Q: What surface of the target does this binder cover?

A: The target is a Gyd domain protein from Halococcus. An 88-residue minibinder uses its third and fourth helices to cover a helical face and the neighboring strand edge, an area both hydrophobic and acidic. All structures and binding effects here are computed, not measured.

Q: These are the starting sequences.

Target: MQTWLSLVEADGAEFQDLQELASLWGDINLEVEELDAEMIDTYALLGRFDFLLVFEAPDRDTVFELSLAAERHGLDMTTMEGVPIEHFGHLIDE

Binder: SVIKRLQKIAENIRGVKNVKSLIKLIKEAIEVAKKYGIDSILEEGKKVLKRAEEIAKDPSKETKKSLNQLINWIRGVIGIYIKYKLRQ

Folding the sequences together gives this model.
């Protein structure tokens, strides 16, 4: 399982779409569960992005599928893999 | 205030260790939503509650993964409303 971080941006009017945004959030959580991923934590953000997701997934294909599902629901995910900072020590073990 | 009450519920949700305790807090959030007419929390909270109750009926489905998924789902529902109110 790899750790992934996604900056998520919802497209649409904020106060008029509040119930829709909550429903889209539910859709993401269900997709994470169905795709054998695990939601670790969530953060509300100010500015351009609406929230940050921290999740675990088994591979990049799972992350790609989640991003495609989110796009279908009108959410834009900018996703990056996170590794523990001490992991970089393995790069010198040749 | 309603924001402070919802903030406390979400804070308590983050610390739960089992689905049974989570169900109590989800129900509390739903009751606040009913009282103050917060449809986003009421409607999505009912979906979270339904899933949590299904997991509670089958202990083999209660895992760290399924608990965390429910926790983050309901925290996000509450947080979206709070963010919305702060931007008004």
């Amino acid at each position: 399982m790899q750790t992934w971080l996604s900056l998520v941006e919802a497209d649409g009017a904020e106060f008029q779409d509040l119930q829709e945004l909550a429903s889209l959030w539910g859709d993401i959580n269900l997709e994470v569960e169905e795709l054998d991923a695990e939601m670790i934590d969530t953060y509300a953000l100010l500015g351009r992005f609406d929230f940050l997701l921290v999740f675990e997934a088994p591979d990049r294909d799972t992350v790609f599928e989640l991003s495609l599902a989110a796009e279908r629901h009108g959410l834009d995910m900018t996703t990056m893999e996170g590794v523990p900072i001490e992991h970089f020590g393995h790069l010198i073990d040749e | 205030s309603v924001i402070k009450r919802l903030q406390k519920i979400a804070e308590n949700i983050r610390g739960v260790k089992n689905v049974k305790s989570l169900i109590k807090l989800i129900k509390e959030a739903i009751e606040v939503a009913k009282k103050y007419g917060i449809d986003s929390i009421l409607e999505e909270g009912k979906k979270v509650l339904k899933r949590a109750e299904e997991i509670a009926k089958d202990p083999s489905k209660e895992t760290k993964k399924s608990l965390n998924q429910l926790i983050n789902w309901i925290r996000g529902v509450i947080g979206i409303y709070i963010k919305y109110k702060l931007r008004q």

Take Q69N+N72Q, in binder helix 4. Q69 touches target N29 and E33, and N72 hydrogen-bonds to W25 and the backbone of M39 and I40. Would this be a step backward?

A: No, a predicted step forward, and it becomes the parent sequence. N69 hydrogen-bonds to the backbone of target A37 and M39, and Q72 to I40 and T42. Swapping amide lengths may suit the strand edge, though neither replacement is isolated.

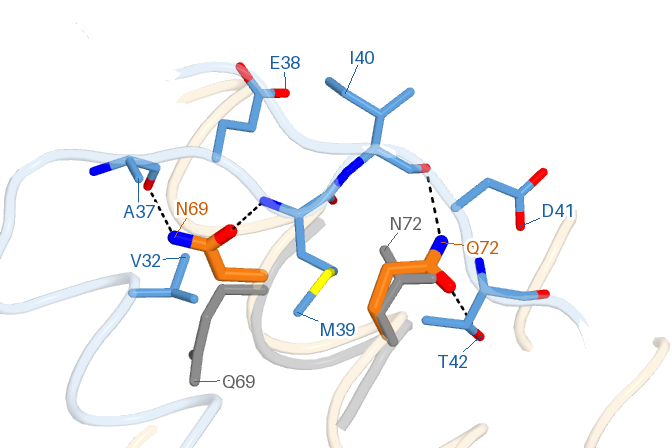
Q69N+N72Q beside target A37, M39, I40 and T42, with old side chains gray, new ones orange and target residues blue. Here and below, any dashes link polar atoms that lie close in one sampled model; a bond that most other predictions lack is treated as absent in the text.

Q: Binder K65 forms a salt bridge with target D36, K83 forms one with D50, and R87 grazes D50. Is binding diminished in K65I+K83E+R87Y?

A: Yes, predicted binding is diminished. I65 touches target E38, E83 touches A44, and Y87 has no steady partner. Both bridges go, and shedding positive charge probably suits this acidic surface poorly.

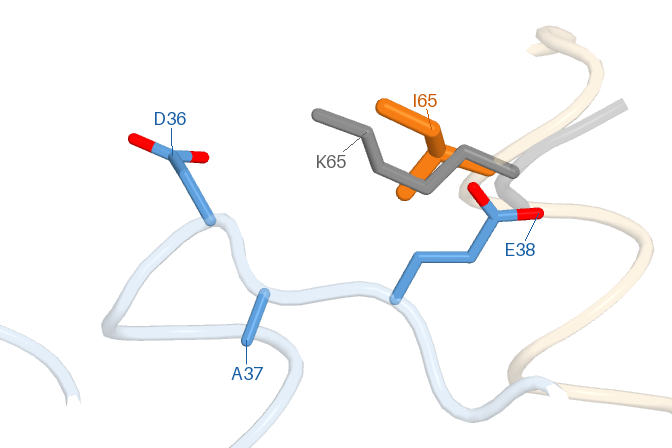
K65I beside target D36, A37 and E38.

Q: Judge K65R alone, where the binder's lysine meets target D36 and E38. Does binding drop?

A: No, it holds steady in the prediction, so the parent sequence stays. Arginine keeps the bridge and adds contact with target A37 and the D36 backbone, to no evident benefit.

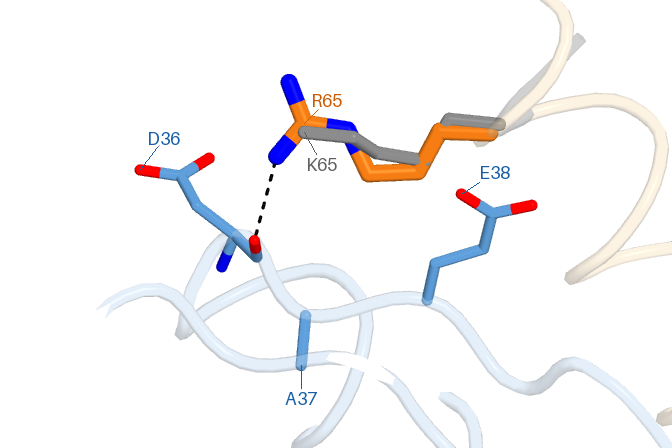
K65R beside target D36, A37 and E38.

Q: Binder R51 bridges to target E33, K64 skims E38, and Y84 rests against L18. With R51L+K64F+Y84L, would binding suffer?

A: Yes, predicted binding suffers badly. F64 lies against target E38 and L84 still meets L18, but the E33 bridge disappears, as does binder N68's hold on E38. Lost polar contacts may matter, but the blame cannot be divided.

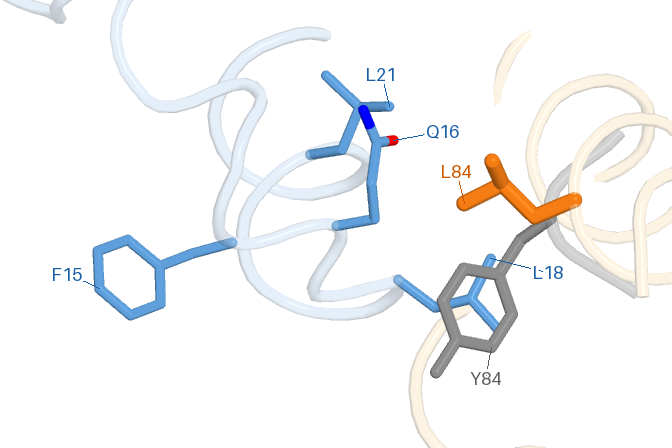
Y84L beside target F15, Q16, L18 and L21.

Q: Does R51Y+Y84L, replacing the same binder partners of target E33 and L18, lose or gain affinity?

A: It loses predicted affinity. Y51 contacts target L30 instead of E33. The missing bridge or the smaller side chain at 84 could be responsible.

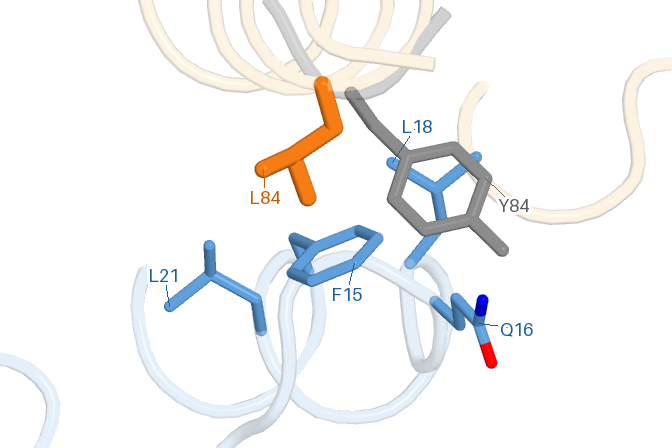
Y84L near target L18 and L21.

Q: Binder E44 touches target A22 and S23, R51 pairs with E33, and N69 bonds to the backbone. Should I expect E44Q+R51H+N69L to boost binding?

A: No, expect a decline. Q44 keeps target A22, and H51 only brushes L30 and E33. L69 meets V32 and E33, but its side chain cannot hydrogen-bond, a plausible cost beside exposed backbone.

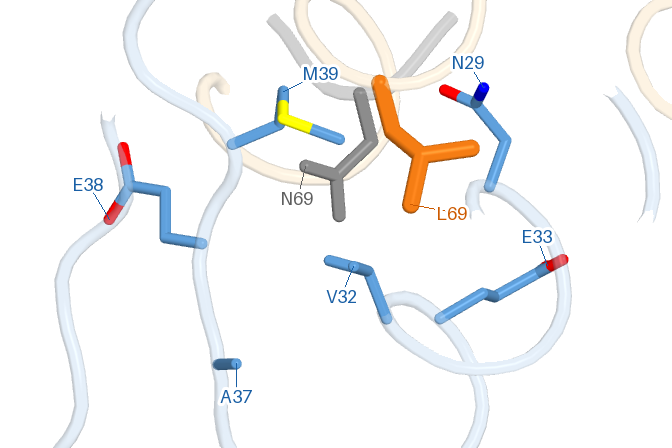
N69L among target V32, E33, A37 and M39.

Q: Would E44R+R51K+K65E, at the binder's contacts with target A22, E33 and D36 respectively, be a step backward?

A: Yes, predicted binding worsens greatly. R44 and K51 keep the old partners, but E65 loses the D36 bridge and sits near target E38. Repulsion between these acids probably contributes.

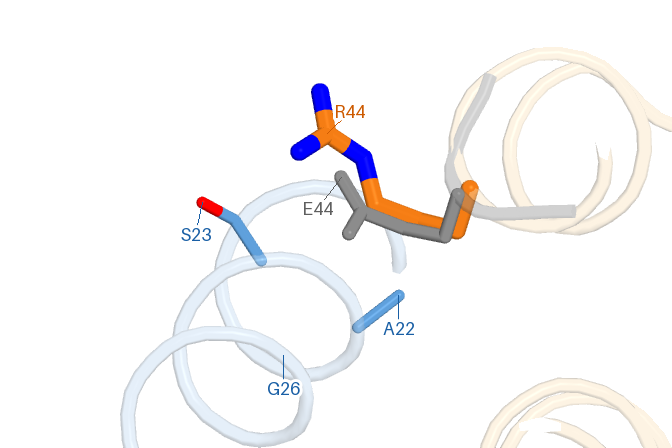
E44R beside target A22, S23 and G26.

Q: Binder D39, in helix 3, hardly reaches target Q19. Is binding diminished in D39F?

A: No, it is computed to be undiminished, but no stronger. The ring leans on target Q19, a polar partner that may offer it little.

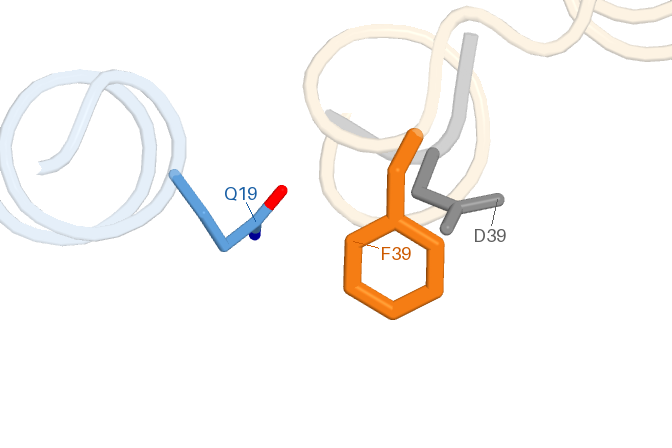
D39F beside target Q19.

Q: Judge Q72S, where the binder's glutamine runs along target M39 through T42. Does binding drop?

A: Yes, it drops in the prediction. Serine hydrogen-bonds to target N29 and T42 and still touches M39, but loses I40 and D41. It seems too short to span the strand edge.

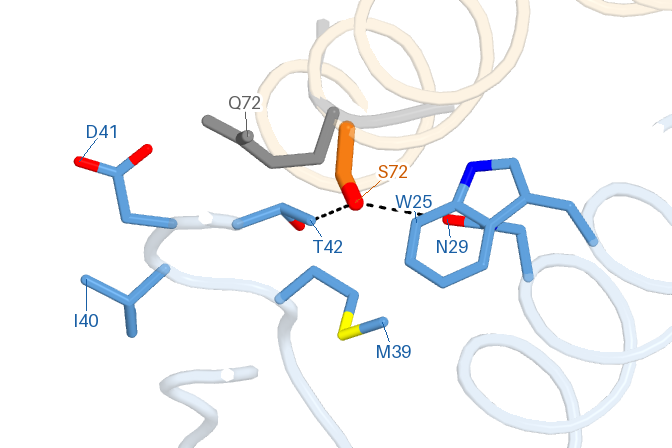
Q72S among target N29, M39, I40, D41 and T42.

Q: Binder V16 is in a loop with no steady target contact, K65 pairs with target D36, and Q72 lines the strand. With V16A+K65R+Q72N, would binding suffer?

A: No, it is expected to hold steady. A16 stays out of contact, R65 keeps the bridge, and N72 bonds to the backbone of target M39 and I40. Either amide seems workable at 72.

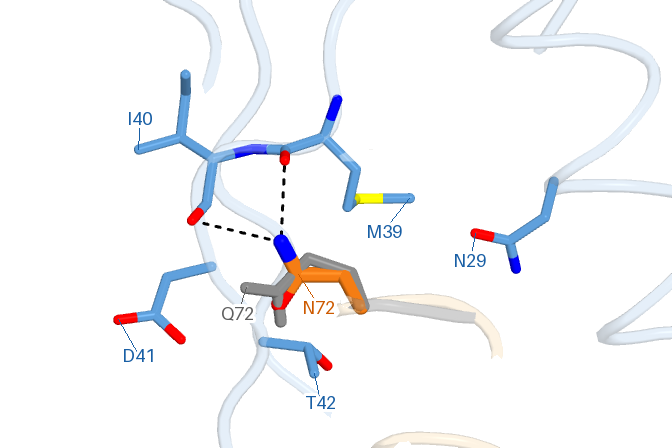
Q72N beside target M39, I40 and T42.

Q: Binder R51 and R75 bridge to target E33 and D41, and N69 bonds to A37 and M39. Does R51E+N69E+R75Q lose or gain affinity?

A: It loses a great deal of predicted affinity. E51 and Q75 find no steady partners, E69 lies close to target E33, and binder K65 loses its bridge too. Acid facing acid and three missing bridges are likely causes.

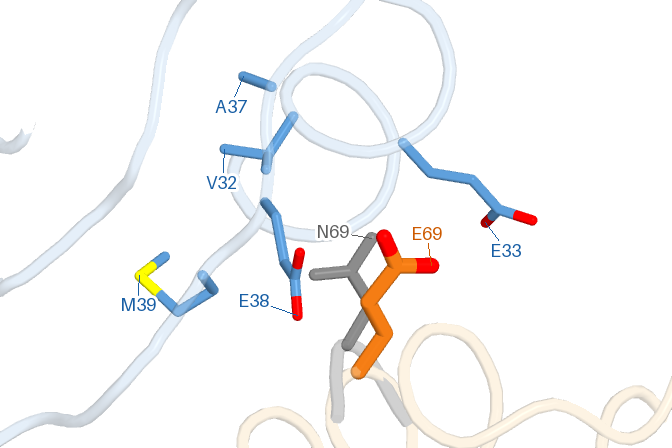
N69E near target E33, A37 and M39.

Q: Should I expect a boost from R51H alone, replacing the binder arginine that pairs with target E33?

A: No, expect no change. Histidine touches target E33 and hydrogen-bonds to it, so a polar link may serve as well as a salt bridge. This also suggests the other replacements drive the decline in E44Q+R51H+N69L.

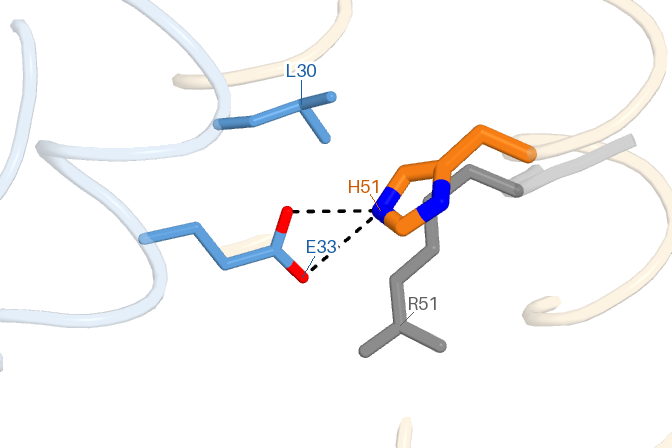
R51H beside target L30 and E33.

Q: Binder N69 and Q72 hold the target's backbone, while V77 grazes target W25. Would N69F+Q72N+V77I be a step backward?

A: Yes, modelled binding worsens. F69 lies against target N29, L30 and E33, N72 touches M39 and T42, and I77 still only grazes W25. The backbone bonds at 69 and the bridges to E33 and D36 vanish. Since Q72N is tolerated in another mutant, the bulky ring is the likelier suspect.

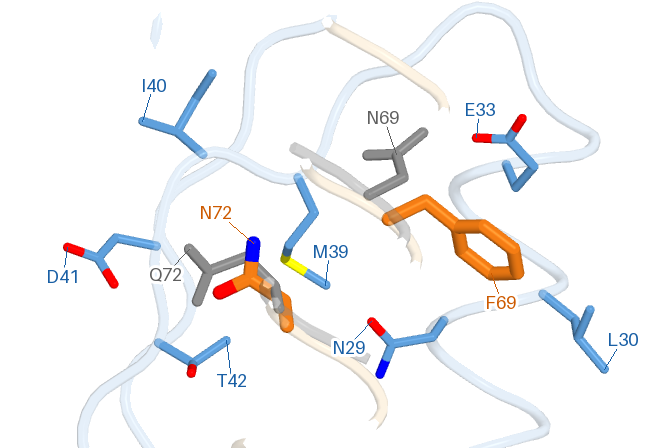
N69F+Q72N among target N29, L30, E33, M39 and T42.

Q: Binder K83 bridges to target D50 and bonds to the backbone of L45 and D50. Is binding diminished in K83L?

A: No, predicted binding is enhanced, and this mutant becomes the parent sequence. Leucine settles against target A44 and F51. Burying hydrophobic surface apparently outweighs the lysine's polar contacts.

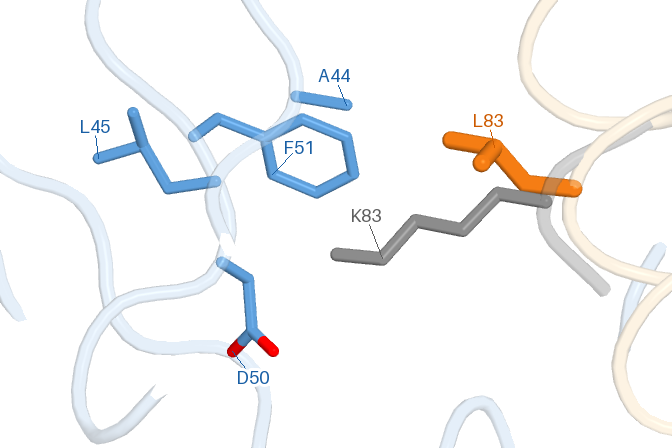
K83L among target A44, L45, D50 and F51.

Q: Judge K64F+I80V, where binder K64 skims target E38 and I80 rests on L21 and W25. Does binding drop?

A: Yes, the prediction is a drop. F64 hardly meets the target, while V80 touches L21 and A22 but loses W25. Poorer hydrophobic filling is plausible, though K64F may contribute.

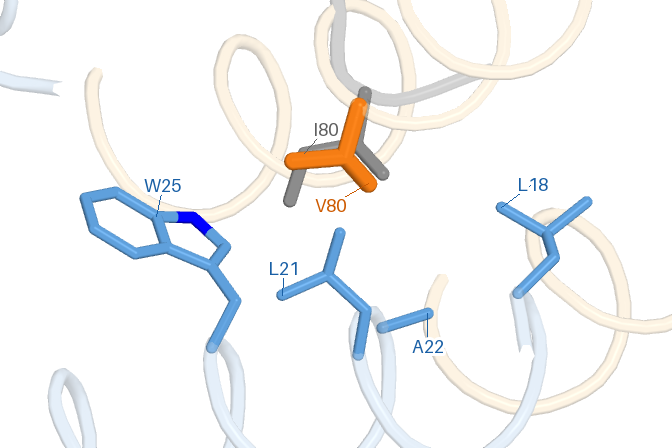
I80V among target L18, L21, A22 and W25.

Q: With D39Q, at the binder's faint contact with target Q19, would binding suffer?

A: No, it is predicted to hold steady. Glutamine also just brushes target Q19, so this position looks peripheral.

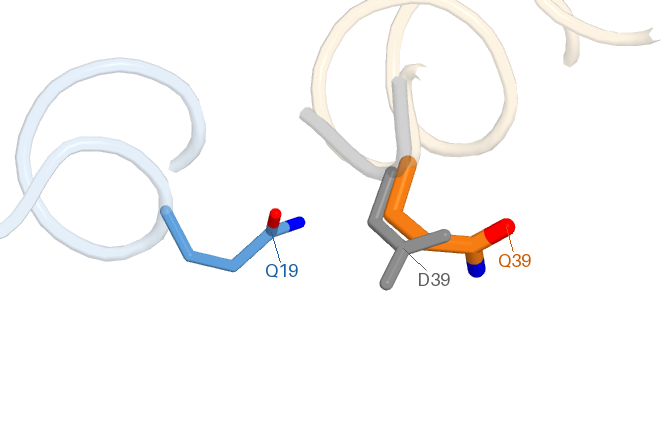
D39Q beside target Q19.

Q: Binder E44 touches target A22 and S23, and K65 pairs with D36. Does E44R+K65R lose or gain affinity?

A: It loses affinity in the prediction. R44 keeps those neighbors, but R65 touches target D36 without bridging, and binder S40 and E43 lose hydrogen bonds to Q19. K65R alone is neutral on an earlier parent sequence, which casts suspicion on E44R.

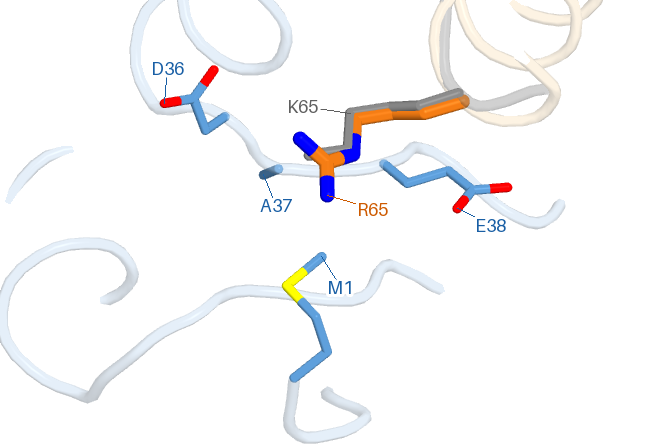
K65R near target M1, D36, A37 and E38.

Q: Binder E43 hydrogen-bonds to target Q19, K65 bridges to D36, and N68 hydrogen-bonds to E38. Should I expect E43I+K65R+N68S to boost binding?

A: Yes, a boost is predicted, and this becomes the parent sequence. I43 scarcely touches target Q19, which bonds to binder E44 instead. R65 keeps the bridge, and S68 touches target E38 and bonds to the M39 backbone. The small serine may fit the strand edge better, but no mutant isolates it.

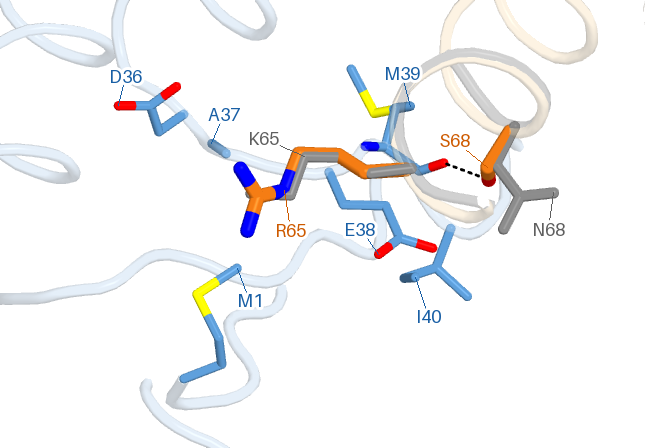
K65R+N68S beside target D36, A37, E38 and M39.

Q: Which design comes out best overall?

A: That one, carrying E43I+K65R+N68S+Q69N+N72Q+K83L. Its predicted binding is far better than the starting design's, and its interface is modelled with confidence.

Final binder: SVIKRLQKIAENIRGVKNVKSLIKLIKEAIEVAKKYGIDSILIEGKKVLKRAEEIAKDPSKETKRSLSNLIQWIRGVIGIYILYKLRQ

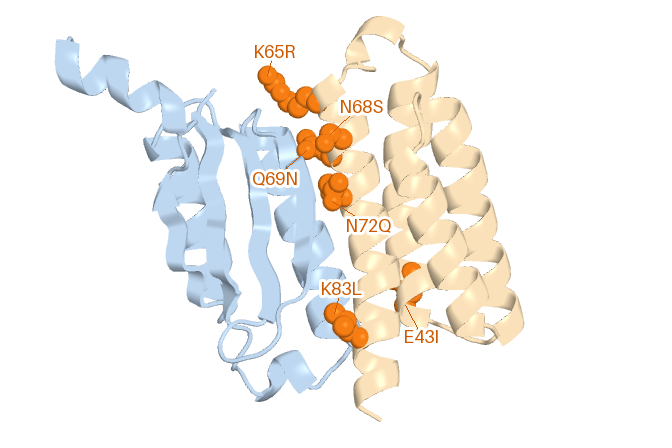
The final complex, target pale blue and binder pale orange, with side chains that differ from the start as orange spheres.

Q: What does this target want from a binder?

A: Along the strand edge, the predictions favor compact polar side chains that hydrogen-bond to the backbone from target A37 to I40: serine at binder 68, asparagine at 69, and an amide at 72.

Around the target's acids, they favor positive partners: binder 65 for D36, 64 for E38, and 75 and 14 for D41. Binder 51 faces E33 and can be arginine or histidine.

On the hydrophobic face, they favor leucine at binder 83 against target F51, isoleucine at 80 against L21 and W25, and tyrosine at 84 against L18. Binder W73 and Y81 also cover this face, but are never varied.

The predictions disfavor serine at binder 72. From combined replacements, and so less certainly, they also disfavor acids at 51, 65 or 69, large hydrophobic residues at 69, arginine at 44, and smaller side chains at 80 or 84.